Side-chain changes in a nanobody directed at a DUF7668 protein

The target was a DUF7668 domain-containing protein from Burkholderia glumae.

Target sequence: MTNADIKSAVSEIVSLLAREDFDALDRRGTLAAGSKESLKNFVADYLRGARRLSMPPPSTYDELDVYETPEPQRRRVDFDLWVDGERSDLTAQIYVEEAPSGTVSALLYDIRVL

Starting nanobody sequence: QVQLQESGGGLVQPGGSLRLSCAASGFNFNHYVMSWVRQAPGEGREWVSYILRFSGVAYYADSVKGRFTIARDNVKNTLYLLMDSLKSDDTAVYYCARVSRGASDYGSLLGIDVWGQGTQVTVSS

The two are predicted to dock like this:
């Protein structure tokens, strides 16, 4: 699994998050099972109604925070979300993994304040 | 080498003010929630305050709320604690502390993975 695969998978999730499109994230199978409403509500509480998630600068994908996991086919990416054009304390925790077929997929596991 | 170095402690009269500083080095400062913790003579360590990485949102122990202000400068990699209306009960060694990225409770000592050396604050008439 290459760094380009990781960047591509993460950017797809982040672009949907930037539009706050949790329905699309769920339909694509990129949310942990049963997590759509809890993630949506957590983000809404953080934003407090007036603020919006926004697209990060493209350069953010060149400096991803990638962590090893016990499974060698899986990496964890911590991605700071952007709010009204500014880097925020809201962090998406994304797992990226390579299937035996070589297919690379990503899962938005959690959103936390870091 | 990861380091936190406090300064600005000293002797002050009740009602006085002090500003503590903490210089951080050896790690990406803006990746971490930062905290102040204090230890009074003969007592355990007490969490005082923490501050989020970018928003500047801060949280305080009830004992210092309204009197202390935590701040950070991510350009200078420095954490601050502005202490006003000091009381004798504020006498303690004050520690700058880094909260682990894996911590689930930022007001807990259990989440701290790096400690400074401490700076003494003495409030005495």
């Amino acid at each position: 699994m290459t760094n380009a695969d990781i960047k591509s998978a993460v950017s797809e999730i982040v672009s949907l998050l930037a539009r706050e499109d949790f329905d699309a994230l769920d339909r694509r199978g990129t949310l942990a099972a049963g997590s759509k409403e809890s993630l949506k509500n957590f983000v809404a509480d953080y934003l407090r109604g007036a603020r919006r998630l926004s697209m990060p600068p493209p350069s953010t994908y060149d400096e991803l925070d990638v962590y090893e996991t016990p499974e060698p086919q899986r990496r964890r990416v911590d991605f700071d979300l952007w709010v009204d054009g500014e880097r925020s304390d809201l962090t998406a925790q994304i797992y990226v993994e390579e299937a035996p077929s070589g297919t690379v997929s990503a899962l938005l596991y959690d959103i936390r304040v870091l | 080498q990861v380091q936190l170095q406090e300064s600005g402690g000293g002797l002050v009269q009740p009602g006085g003010s002090l500003r503590l500083s903490c210089a951080a080095s050896g790690f990406n400062f803006n990746h971490y929630v930062m905290s102040w913790v204090r230890q009074a003579p003969g007592e355990g360590r007490e969490w005082v305050s923490y501050i989020l990485r970018f928003s500047g949102v801060a949280y305080y122990a009830d004992s210092v709320k309204g009197r202390f202000t935590i701040a950070r400068d991510n350009v200078k990699n420095t954490l601050y604690l502005l202490m006003d209306s000091l009381k004798s009960d504020d006498t303690a060694v004050y520690y700058c502390a880094r909260v682990s990225r894996g911590a689930s409770d930022y007001g807990s000592l259990l989440g701290i993975d790096v400690w400074g050396q401490g700076t003494q604050v003495t409030v005495s008439s």

All structures and binding effects described here were predicted by computation rather than measured.

For the F54->H mutant of the nanobody (numbered sequentially along its chain), the interface was predicted to bind worse than that of the starting design. F54, in CDR2, had rested against target R87, S88 and D89, with its backbone hydrogen bonded to D89. The mutant could not be placed reliably on the target, but the smaller, more polar histidine ring plausibly covered this loop less well.

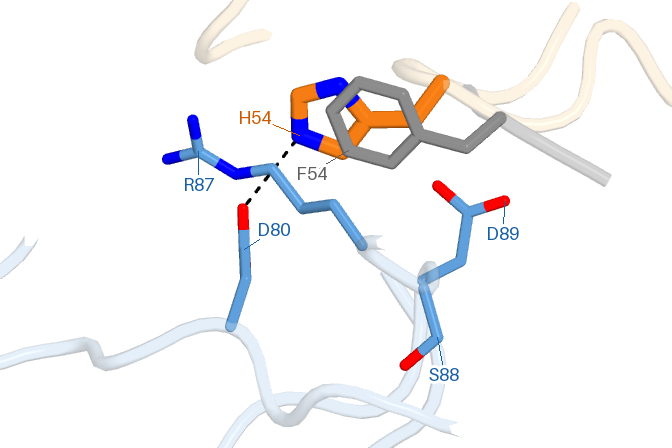
F54->H beside target D80, R87, S88 and D89, with the old side chain in gray, the new one in orange and target residues in blue. Dashes in these pictures mark polar contacts in a single prediction; the discussion ignores those that don't recur across predictions.

The modelled interaction suffered with R53->Q. R53, also in CDR2, had formed a salt bridge with target D80 and hydrogen bonds to T91 and the backbone of L114, while packing against L114 and bonding to D89 through its own backbone. No dependable structure emerged for the mutant. Glutamine, being shorter and neutral, presumably could not sustain that network.

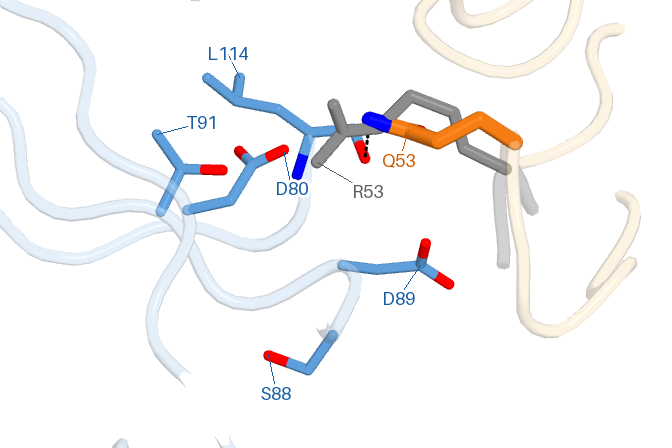
R53->Q among target D80, S88, D89, T91 and L114.

The predicted outcome of R53->N/R101->E was a loss of binding. In CDR3, R101 had formed a salt bridge with target D78 and a hydrogen bond with Y67. The mutant thus gave up both arginines that paired with target aspartates and introduced an acid near D78. Its binding mode was uncertain, and either change could have been responsible.

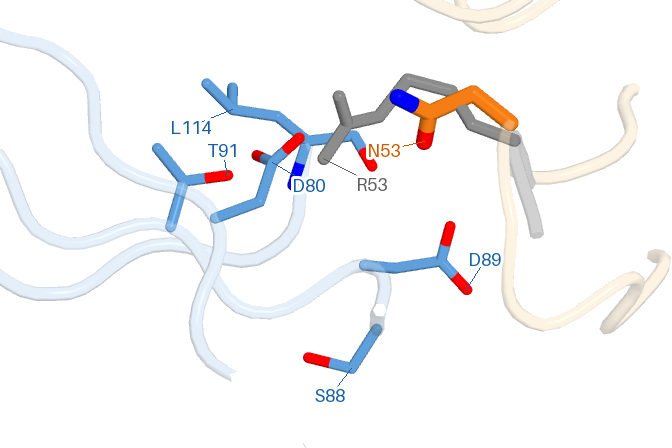
R53->N, with the mutant laid onto the earlier design's pose, near target D80, S88, D89, T91 and L114.

H31->R made computed binding much stronger. The CDR1 histidine had only grazed target D65 and R87, whereas arginine packed against D65 and formed a salt bridge with it. Its reach and charge apparently outweighed the nearby positive charge of target R87. Elsewhere, binder V33 and L52 gained packing against target L114, and binder R53 gained a hydrogen bond between its backbone and that of L114. This mutant became the best design so far.

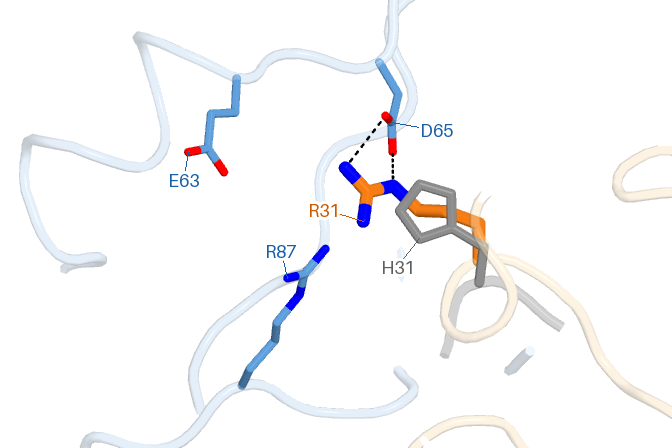
H31->R with target E63, D65 and R87.

When L52->V/R53->E was assessed on that background, the verdict was a large predicted loss. Binder L52 had lain against target D89, V113 and L114, next to the network built by binder R53. Valine offered less reach, and glutamate would be expected to repel target D80. Without a trustworthy model of the complex, both explanations remained inferences, and their shares were unknown.

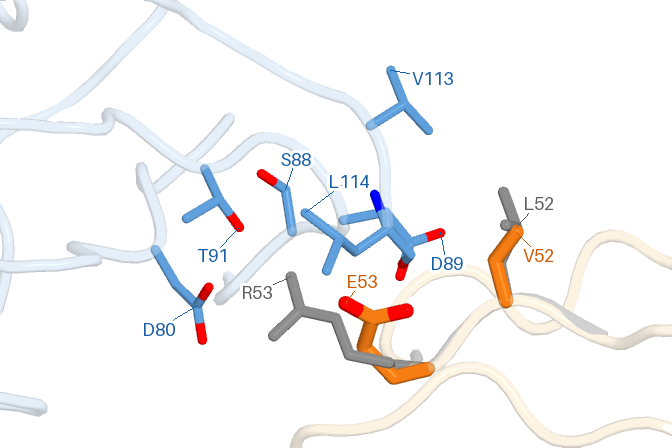
L52->V/R53->E laid onto the earlier design's pose, with target D80, S88, D89, T91, V113 and L114.

For the G102->D mutant, the interface was predicted to bind better. The CDR3 glycine had made only marginal contact with target R112, while aspartate formed a salt bridge with R76, on a strand of the target. The gain probably came from adding a complementary charge where there had been no side chain. The change was carried forward with H31->R.

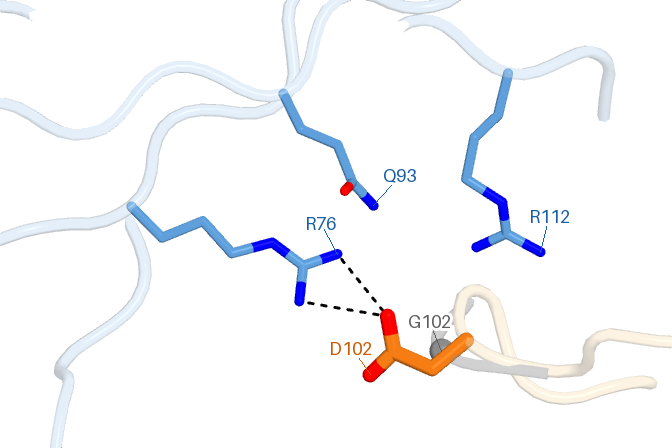
G102->D near target R76, Q93 and R112.

The computed interaction suffered greatly with V33->M/R101->D. In the best design so far, V33 of CDR1 packed against target L114, and binder R101 lay against both L114 and D78, forming a salt bridge with D78 and a backbone hydrogen bond with target R112. Aspartate may have repelled D78 and methionine may have crowded L114, but the mutant yielded no reliable structure in which to check either idea.

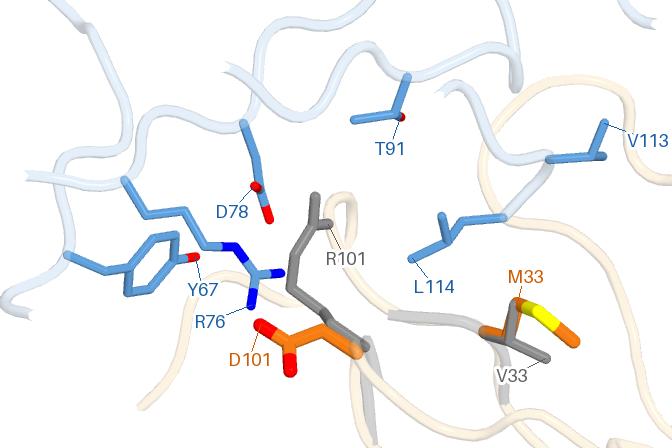
V33->M/R101->D laid onto the earlier design's pose, with target Y67, R76, D78, T91, V113 and L114.

The outcome of D102->P was a large loss of predicted binding. Proline packed against target Y67 and R76 but could not keep the salt bridge to R76. Binder V33 and L52 also lost their packing on target L114, although binder R53 traded a hydrogen bond for a salt bridge at target D89. Since glycine had also lacked the charge, proline's restriction of the CDR3 backbone may have added to the cost.

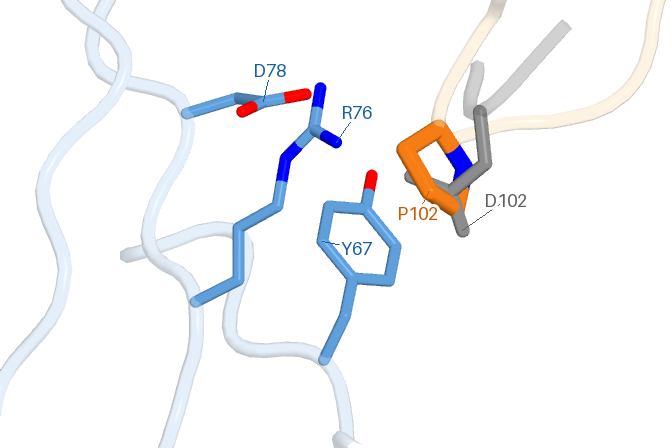
D102->P, with the old binder laid onto the new pose, beside target Y67, R76 and D78.

R101->K/D102->N made modelled binding weaker. Lysine retained contacts with target R112 and L114 but left D78, instead forming a salt bridge with D65 and a hydrogen bond with Y67. Asparagine held target R76 by a hydrogen bond in place of a salt bridge. Both changes were conservative, which suggested that at least one of the original charge pairs mattered in its precise form.

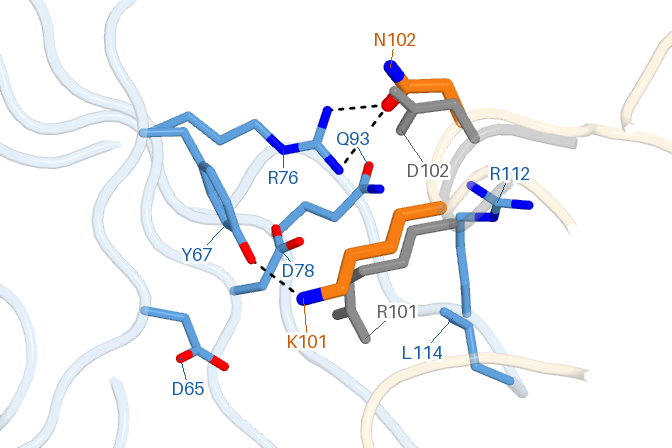
R101->K/D102->N among target D65, Y67, R76, D78, Q93, R112 and L114.

For F54->L/A103->N, the computed verdict was a large loss. Leucine still packed against target R87 and D89 but no longer against S88. In CDR3, the backbone hydrogen bond from A103 to target R112 gave way to a glancing contact by asparagine. Reduced cover of the target loop and the missing backbone bond were both plausible causes, and this mutant did not separate them.

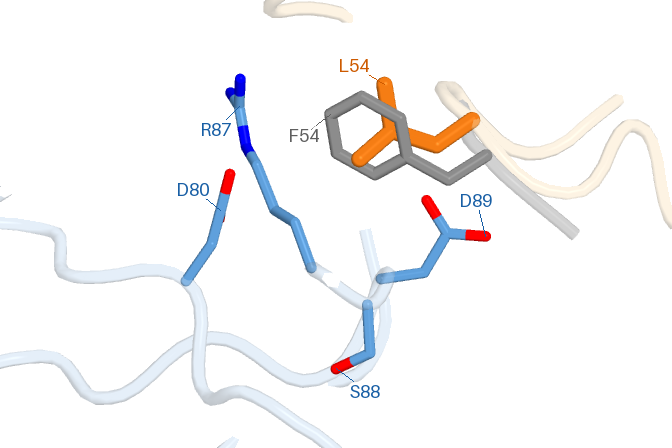
F54->L beside target D80, R87, S88 and D89.

For the S55->H mutant, the interface was expected to bind far worse. This CDR2 serine had hydrogen bonded to target D89 through both its backbone and its side chain. The mutant's position on the target was unresolved, but a bulky ring probably could not reproduce the close fit of a small hydroxyl against the aspartate.

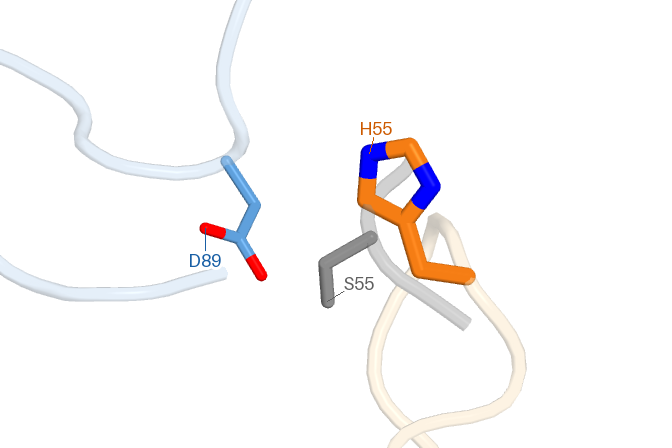
S55->H next to target D89.

The predicted interaction suffered heavily with N30->S/R53->S. N30, in CDR1, had only brushed target R87, and serine there made no consistent contact. The nanobody adopted a different pose, in which its S53 hydrogen bonded to target E12 and the arginine's contacts with D80, D89, T91 and L114 were gone. Removal of R53 seemed the likelier cause, although the changes came together.

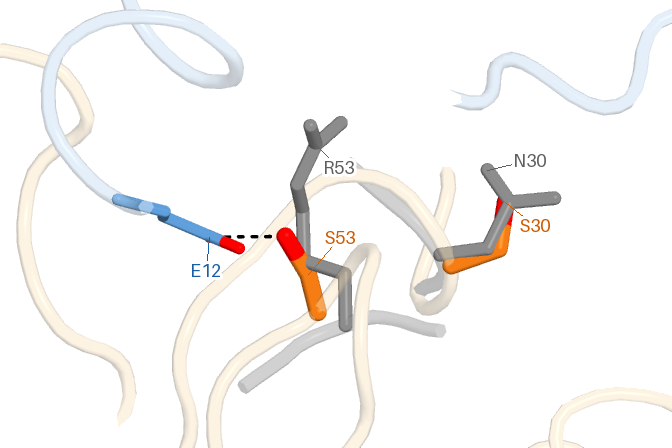
N30->S/R53->S, with the old binder laid onto the new pose, and target E12.

The outcome of N28->K/G107->S was a gain in predicted binding. Neither original residue had made steady contact with the target. K28, in CDR1, just reached target D65, while S107, in CDR3, still had no lasting partner, and binder F54 lost its packing on target D89. A loose attraction between the lysine and D65 was conceivable, but the contacts did not explain the gain. Both changes entered the best design so far.

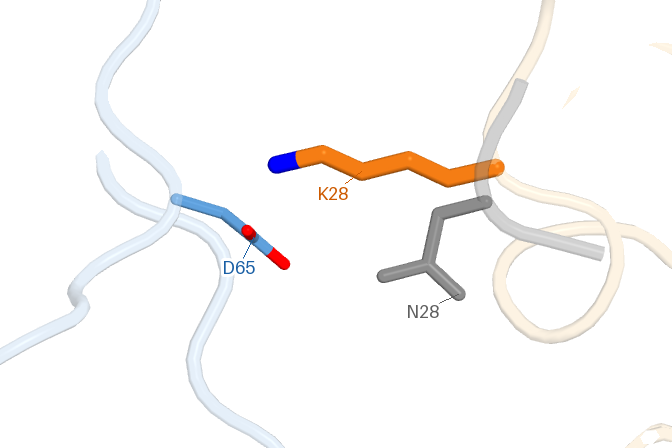
N28->K with target D65.

R53->N/A103->Y made computed binding much weaker, and no credible arrangement of the complex was found. Asparagine lacked the charge and length with which binder R53 had engaged target D80, T91 and L114. Tyrosine added considerable bulk where the backbone of binder A103 had bonded to target R112. Either change could have disrupted the interface.

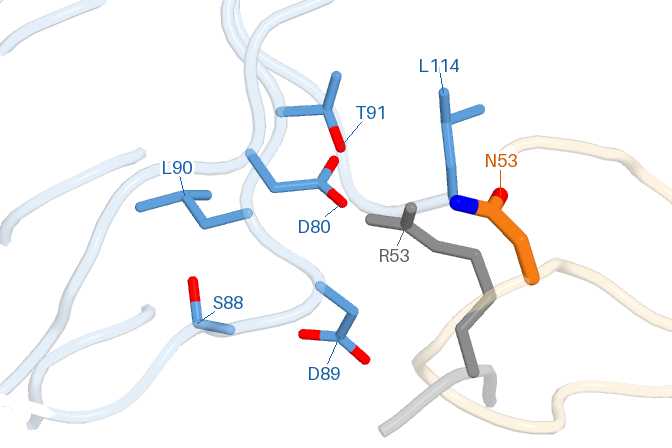
R53->N among target D80, S88, D89, L90, T91 and L114.

The verdict on F54->L/S104->I was a large loss of modelled binding. Leucine kept the packing on target R87 and the backbone bond to D89, and isoleucine in CDR3, like serine, only skimmed target R112. Binder R53, however, lost its hydrogen bonds with target D89 and lay close to the like charge of R87, while binder Y106 gained a hydrogen bond to target R112. Both mutants containing F54->L fared poorly, hinting that the phenyl ring supported the neighbouring arginine, but that change was never tested alone.

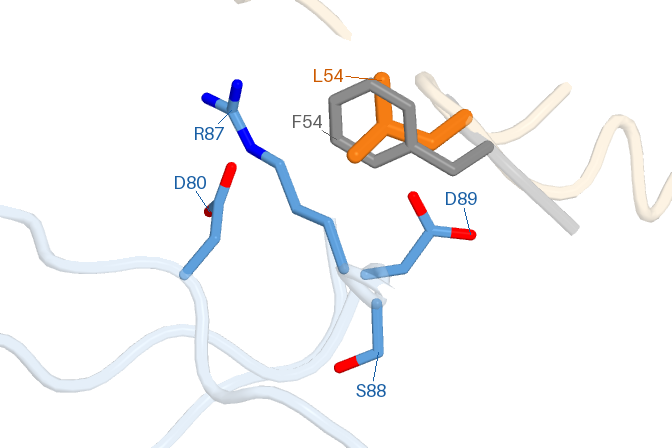
F54->L with target D80, R87, S88 and D89.

For the F54->E mutant, the interface was predicted to bind far worse. Glutamate might have paired with target R87, but it also removed the aromatic surface and brought a negative charge near target D80 and D89. No reliable pose was obtained. Together with the histidine result, this suggested that the site favored a large nonpolar ring.

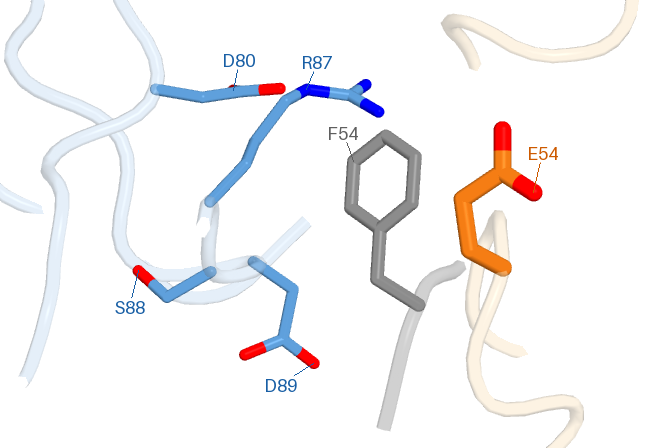
F54->E beside target D80, R87, S88 and D89.

The modelled interaction was essentially unaffected by V33->I. Isoleucine packed against target L114 as valine had. Binder F54 regained packing on target D89, and binder Y106 gained a hydrogen bond to target R112 while losing its packing on L114. The site seemed to accommodate the extra carbon without benefit, and valine was retained.

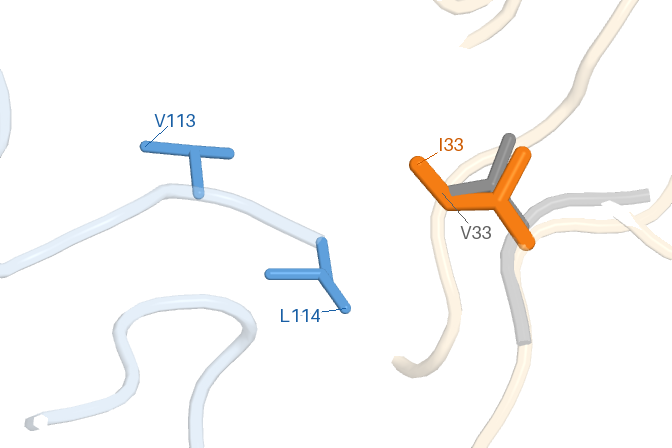
V33->I near target V113 and L114.

The outcome of S104->E/S107->G was no real change in predicted binding, and neither change was kept. Despite its complementary charge, glutamate remained at the fringe of target R112 and formed no salt bridge. Binder position 107 had no steady contact as either serine or glycine. Its uneventful reversion pointed toward K28 as the source of the earlier gain, although E104 could have masked a loss.

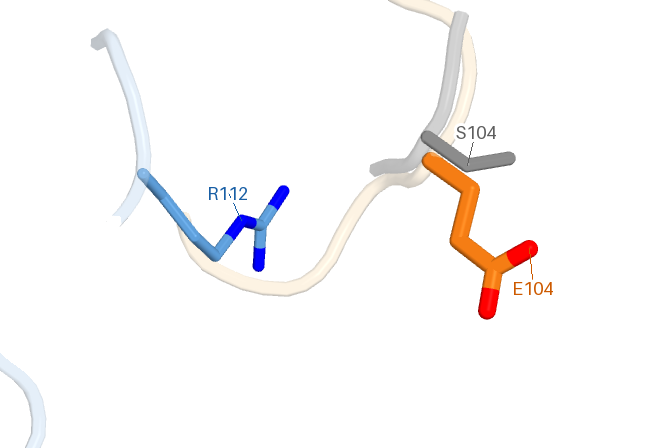
S104->E next to target R112.

The best design overall carried N28->K/H31->R/G102->D/G107->S. It was predicted to bind far better than the starting nanobody, and its interface was modelled with confidence.

Final nanobody sequence: QVQLQESGGGLVQPGGSLRLSCAASGFKFNRYVMSWVRQAPGEGREWVSYILRFSGVAYYADSVKGRFTIARDNVKNTLYLLMDSLKSDDTAVYYCARVSRDASDYSSLLGIDVWGQGTQVTVSS

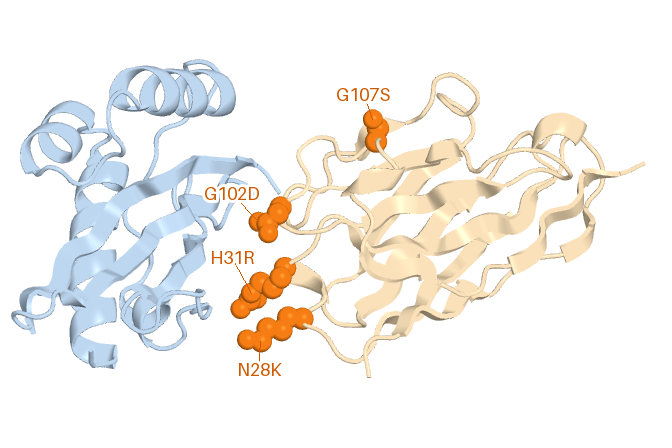
The whole final complex, with the target in pale blue, the binder in pale orange and the side chains that differ from the start as orange spheres.

Taken together, the predictions favored a binder whose CDR2 gripped the target's R87 to D89 loop and its terminal V113 and L114. This called for arginine at binder position 53 to join target D80, T91 and L114, phenylalanine at 54 to cover target R87, and a small hydroxyl at 55 for target D89. Aliphatic side chains at binder positions 33 and 52, together with Y106, packed around target L114, with valine and isoleucine serving about equally at 33.

Around this core, the predictions favored charges that reached a specific partner: binder R31 with target D65, binder R101 with target D78, and binder D102 with target R76. Lysine at binder position 28 may have helped, and alanine at 103 allowed a backbone bond to target R112. They argued against replacing binder R53, placing polar or acidic residues at 54, or introducing histidine at 55 or proline at 102. Acids at 101 and larger residues at 103 also appeared best avoided, although that evidence came only from combined changes.